Target, the geranylgeranyl transferase type-2 subunit beta from Strongyloidea: MQDDNKYEQLVVFCIADEVDTRFSFCAVATLYLIDRLNAIDVEKAIEYVLKCYNFDGGFGTRPGSESHAGQVYCCIGTLCITQRLSSIDRDRTAEWLAQRQCASGGLNGRPEKLPDVCYSWWVLASLAILRRLDWVDKSDPFHTVFGVAGLSLLGTDNLSPVDAVFCMPKYSLKGKSLC

Starting minibinder: ERSLELEYEIPENPRAWRMKRVEYEGKTYVAWLRATPDGKGVEVAVFDAETNEEVPFNVRVTIIN

All structures and binding effects here come from computation, not measurement.

## Trial 1: Asn52→Gly

Problem: The template, the best design so far, is initially the starting binder. Its loop residue Asn52 hydrogen-bonds to target Asn54 and the backbone of Lys51 and Tyr53. Is the Asn52→Gly variant predicted to hold the target more tightly?

Solution: Seemingly not; its grip loosens, and no reliable pose emerges. Glycine has no side chain to make these bonds, which probably anchor the loop.

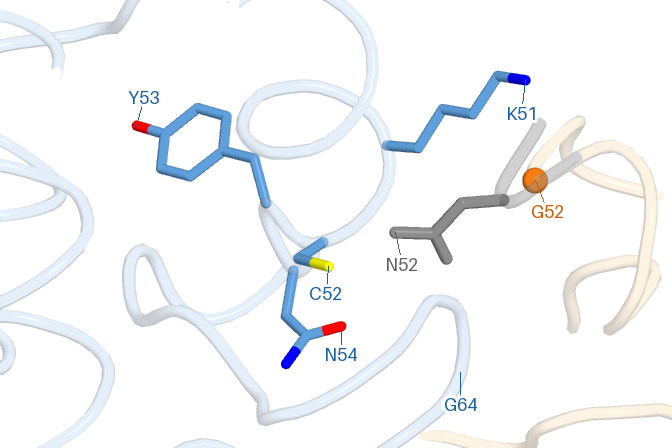
Asn52→Gly near target Lys51, Tyr53 and Asn54, with the old side chain gray, the new one orange and target residues blue. Each close-up shows one of several predicted models, with close polar atoms joined by dashes; the text goes by what most predictions agree on, which may be fewer bonds.

## Trial 2: Arg21→Asn

Problem: Binder Arg21, on strand 2, hydrogen-bonds to the backbone of target Gly64. Does Arg21→Asn impair predicted binding?

Solution: No; modelled binding is left intact. The shorter asparagine makes no lasting contact, suggesting that this bond is dispensable. The template keeps arginine.

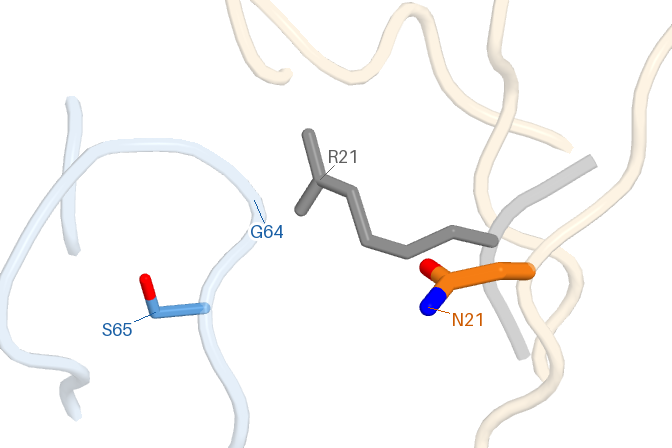
Arg21→Asn beside target Gly64 and Ser65.

## Trial 3: Met19→Glu

Problem: Binder Met19, also on strand 2, rests against target Glu66. Is predicted binding diminished in the Met19→Glu variant?

Solution: Yes, it is computed to be diminished, and the pose becomes uncertain. A negative charge beside Glu66 is probably a poor substitute for neutral packing.

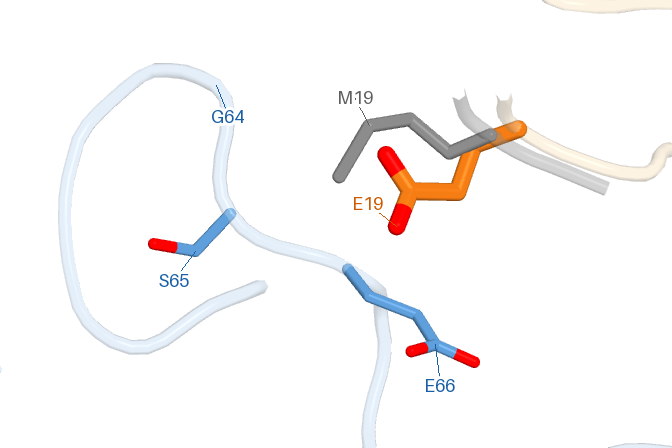
Met19→Glu with target Gly64, Ser65 and Glu66.

## Trial 4: Met19→Gly

Problem: Met19→Gly removes the binder side chain that lies against target Glu66. Is this variant expected to hold on more tightly?

Solution: Seemingly not; its grip loosens, with no dependable pose. No charge is added, so the packing itself appears to matter, though glycine may also destabilize the strand.

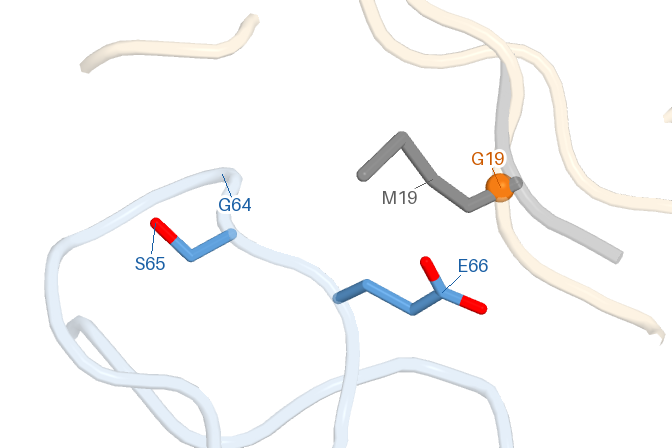
Met19→Gly overlaid on the template's pose, near target Gly64, Ser65 and Glu66.

## Trial 5: Arg21→Leu

Problem: Arg21→Leu puts a hydrophobic residue where the binder hydrogen-bonds to target Gly64. Does it impair modelled binding?

Solution: Yes, predicted binding is impaired, and the binder's placement is unclear. Asparagine loses the same bond harmlessly, so the trouble may be a wholly nonpolar side chain near polar backbone.

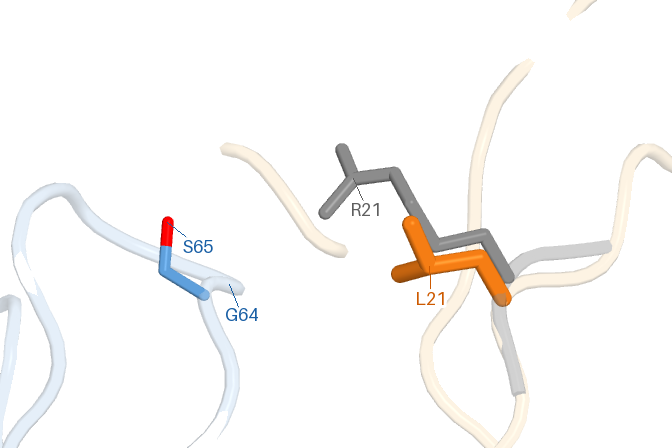
Arg21→Leu overlaid on the template's pose, beside target Gly64 and Ser65.

## Trial 6: Trp17→Val

Problem: The binder's loop residue Trp17 lies against target Phe55 and Asp56. Is computed binding diminished in the Trp17→Val variant?

Solution: Yes, the prediction is weaker binding, without a trustworthy pose. Valine is probably too small to cover Phe55 as the broad indole ring does.

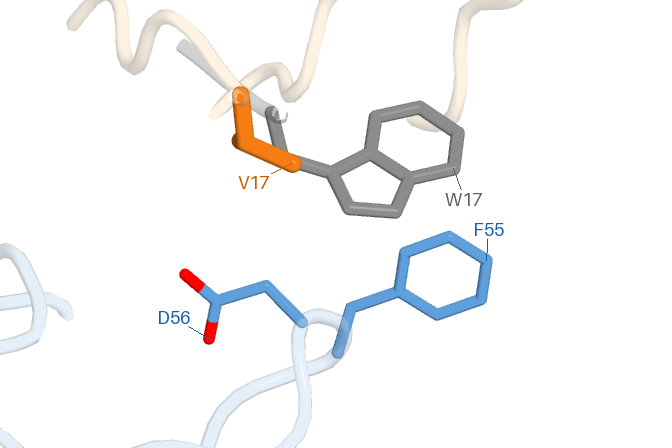
Trp17→Val overlaid on the template's pose, near target Phe55 and Asp56.

## Trial 7: Trp32→Tyr

Problem: Binder Trp32, on strand 3, contacts target Asn54, Phe55 and Asp56. Is the Trp32→Tyr variant predicted to grip more tightly?

Solution: Seemingly yes, by a large margin, and it becomes the template. Tyr32 still meets Phe55 and Asp56. Elsewhere, binder Pro11 gains contact with target Glu112, while binder Val30 leaves target Gly64. The smaller ring may let the binder settle better, though the contacts hardly explain so large a gain.

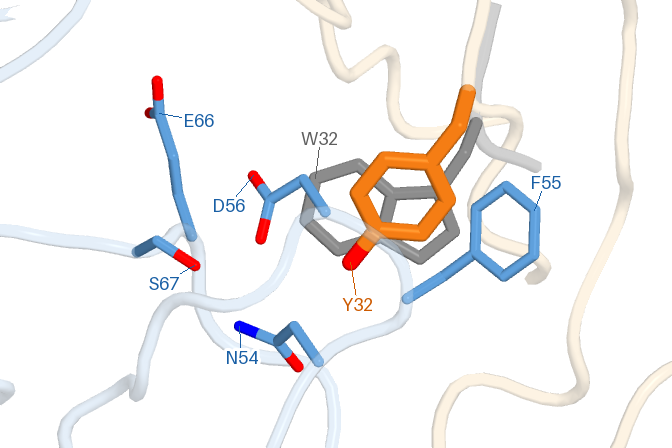
Trp32→Tyr with target Asn54, Phe55, Asp56, Glu66 and Ser67.

## Trial 8: Glu12→Lys

Problem: The binder's loop residue Glu12 just grazes target Ala103. Does the charge reversal Glu12→Lys impair predicted binding?

Solution: No; modelled binding is about the same. Lys12 lies against target Glu112, and the backbones of Lys12 and binder Asn13 hydrogen-bond to it. Such peripheral contacts apparently add little, and Glu12 stays.

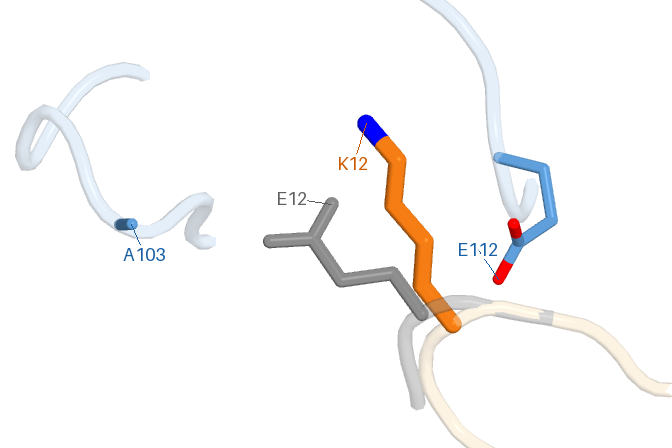
Glu12→Lys near target Ala103 and Glu112.

## Trial 9: Ala16→Glu

Problem: Binder Ala16, in the same loop, brushes target Gln99. Is predicted binding diminished in the Ala16→Glu variant?

Solution: No; it is computed to be enhanced, and Glu16 joins the template. It packs against target Gln99 and Pro111 and forms a salt bridge with Arg100. That charge pairing, unavailable to alanine, is the likely benefit.

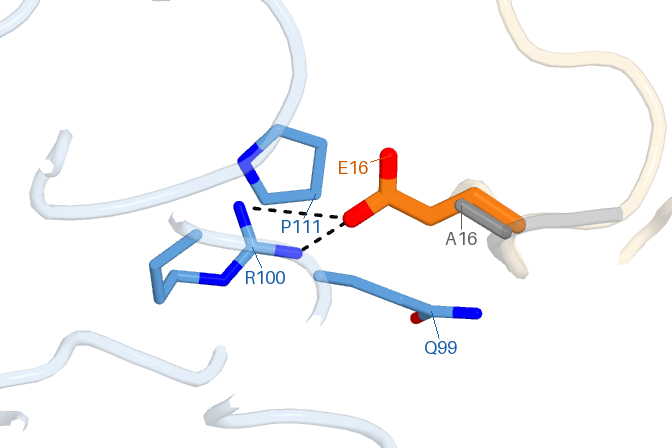
Ala16→Glu with target Gln99, Arg100 and Pro111.

## Trial 10: Glu12→Asp

Problem: Binder Glu12 now lightly touches target Glu112. Is the shorter Glu12→Asp variant expected to hold on more tightly?

Solution: Seemingly not; its grip stays similar, so the template stands. Asp12 sits near the like charge of Glu112, but water may screen the repulsion.

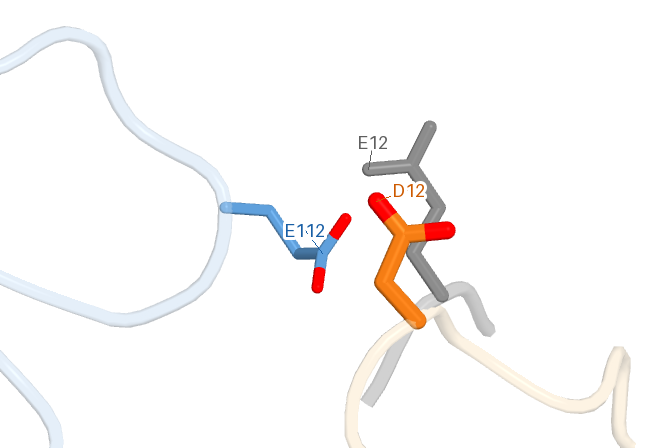
Glu12→Asp beside target Glu112.

## Trial 11: Glu16→Leu

Problem: Binder Glu16 pairs with target Arg100 and contacts Gln99 and Pro111. Does Glu16→Leu impair modelled binding?

Solution: Yes, predicted binding is severely impaired. Leucine retains only the Gln99 contact, and the binder shifts position. Hydrophobic bulk apparently cannot replace the salt bridge and may suit this polar patch poorly.

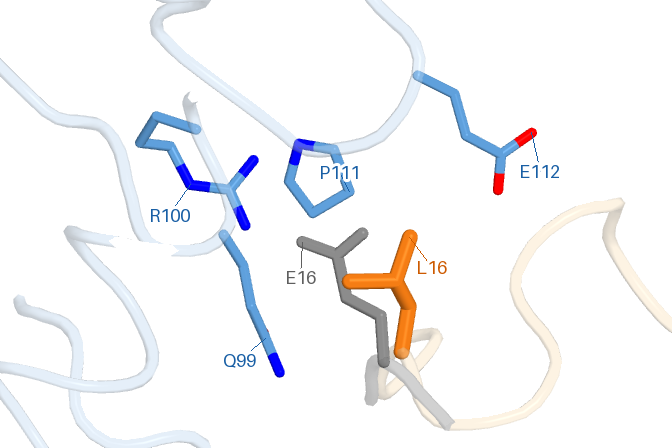
Glu16→Leu with target Gln99, Arg100, Pro111 and Glu112.

## Trial 12: Glu16→Asp

Problem: Glu16→Asp shortens the binder's acidic partner for target Arg100. Is computed binding diminished?

Solution: No, it is predicted to be undiminished. Asp16 keeps the salt bridge and the packing against Gln99 and Pro111, though it nears the like-charged target Glu112. Binder Arg15 adds a backbone hydrogen bond to Gln99. Charge seems to matter more than length, and Glu16 stays.

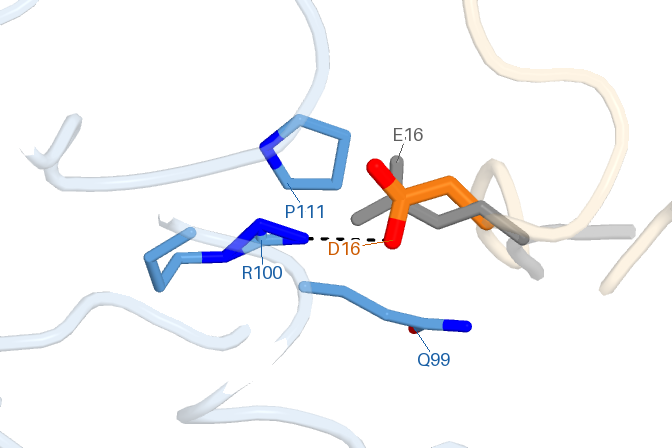
Glu16→Asp with target Gln99, Arg100 and Pro111.

## Trial 13: Ala45→Gly

Problem: Binder Ala45, on strand 4, touches target Phe55. Is the Ala45→Gly variant predicted to hold on more tightly?

Solution: Seemingly not; its grip stays similar. Gly45 has no stable contact, while binder Asn52 now meets target Pro63. The methyl group probably adds little to the aromatic packing around Phe55. The template is unchanged.

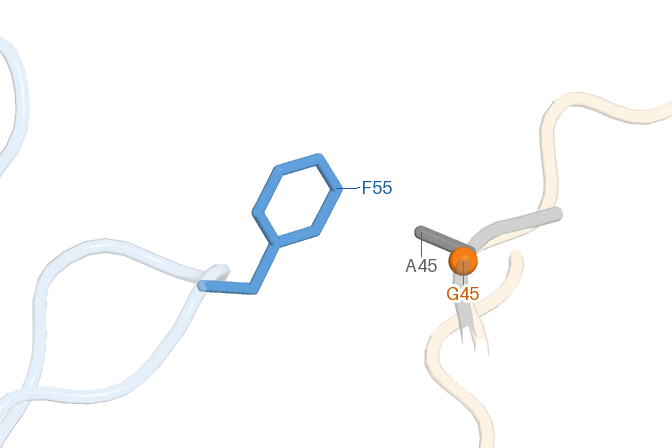
Ala45→Gly beside target Phe55.

## Trial 14: Glu12→Leu

Problem: Glu12→Leu removes the charge from a binder residue that skims target Glu112. Does it impair predicted binding?

Solution: Yes, modelled binding is impaired. Leu12 finds no lasting partner, although binder Arg15 gains a backbone hydrogen bond to target Gln99. The contacts do not explain the loss; since either charge is tolerated, this loop position may prefer a polar residue.

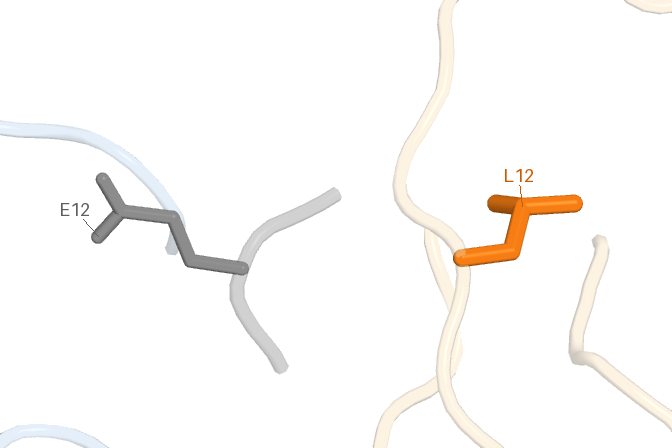
Glu12→Leu with the old binder overlaid on the new pose, and no target residue near enough to draw.

## Trial 15: Arg21→Tyr

Problem: Binder Arg21 still hydrogen-bonds to the backbone of target Gly64. Is computed binding diminished in the Arg21→Tyr variant?

Solution: No, it is predicted to be undiminished. Tyr21 only grazes target Gly64, Ser65 and Glu66, and binder Asn52 picks up target Pro63. Its hydroxyl may make tyrosine more acceptable than leucine, but the mutation is not kept.

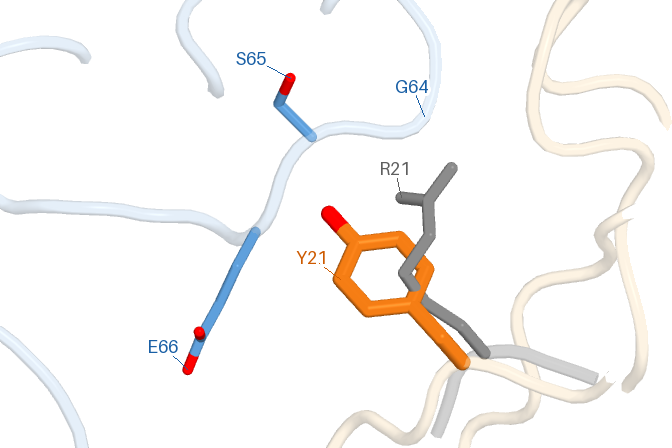
Arg21→Tyr with target Gly64, Ser65 and Glu66.

## Trial 16: Asn52→Lys

Problem: Binder Asn52 hydrogen-bonds to target Asn54 and the backbone of Lys51 and Tyr53. Is the Asn52→Lys variant expected to grip more tightly?

Solution: Seemingly not; its grip loosens. Lysine keeps the backbone bonds but loses Asn54. Asparagine's compact amide both donates and accepts hydrogen bonds, which probably suits this site better than a long side chain that only donates.

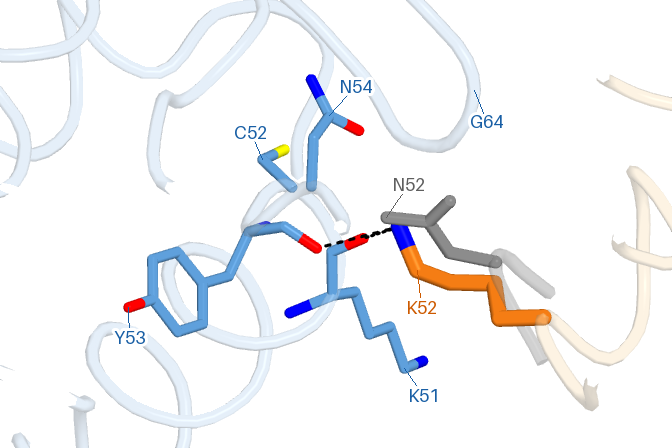
Asn52→Lys near target Lys51, Tyr53 and Asn54.

## Trial 17: Arg21→Gln

Problem: Arg21→Gln places a neutral amide where the binder bonds to target Gly64. Does it impair modelled binding?

Solution: No; predicted binding is left intact. Gln21 only brushes Gly64, which binder Val30 contacts again. This fits a position that needs some polarity but no particular bond. Arginine stays.

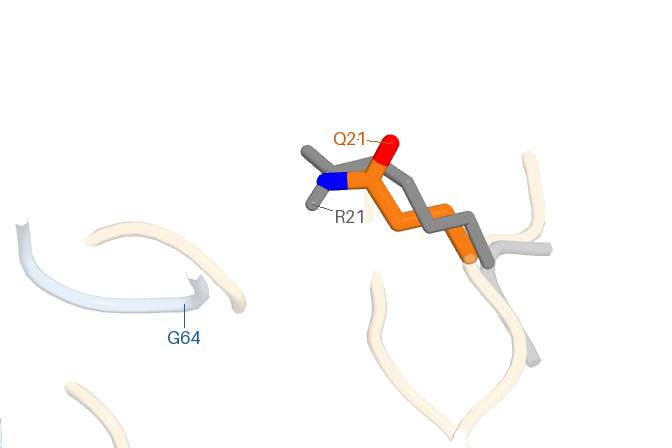
Arg21→Gln beside target Gly64.

## Trial 18: Met19→Tyr

Problem: Binder Met19 rests against target Glu66. Is predicted binding diminished in the Met19→Tyr variant?

Solution: No; it is computed to be enhanced, and the mutation is kept. Tyr19 packs against target Ser65 and Glu66 and hydrogen-bonds to the backbone of Gly64, while binder Arg21 gives up its bond there. Binder Asn52 also gains contact with target Pro63. Tyrosine probably helps by combining broad, uncharged packing with a hydroxyl that reaches the backbone.

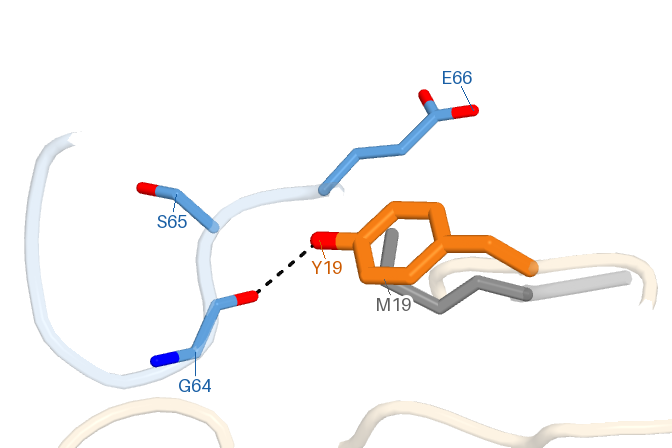
Met19→Tyr with target Gly64, Ser65 and Glu66.

## What this target wants

The best design carries Trp32→Tyr, Ala16→Glu and Met19→Tyr. It is predicted to bind far better than the starting binder, with a confidently modelled interface.

Final sequence: ERSLELEYEIPENPREWRYKRVEYEGKTYVAYLRATPDGKGVEVAVFDAETNEEVPFNVRVTIIN

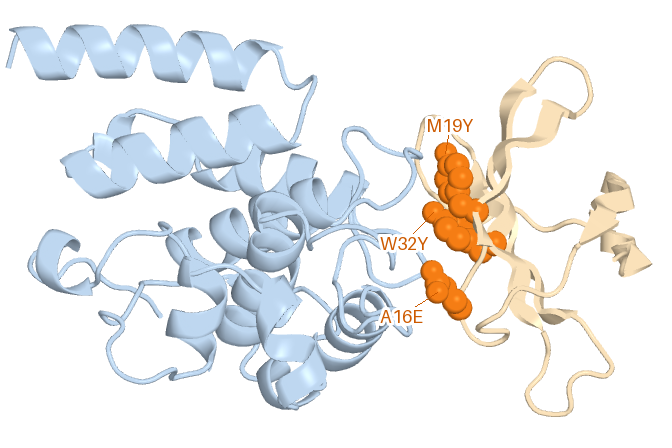
The final complex, with the target pale blue, the binder pale orange and side chains that differ from the start as orange spheres.

The predictions favor aromatic residues around target Phe55: binder Trp17, Tyr32 and the untested Phe47. Tyrosine is strongly preferred to tryptophan at position 32, and in the final model it also hydrogen-bonds to target Asn54. They also favor an acid at binder position 16 for target Arg100, tyrosine at 19 along target Gly64 to Glu66, and asparagine at 52 for target Lys51, Tyr53 and Asn54.

Binder positions 12 and 21 tolerate several side chains with polar groups, and 45 tolerates glycine. The predictions argue against leucine at 12, 16 or 21, valine at 17, glutamate or glycine at 19, and glycine or lysine at 52.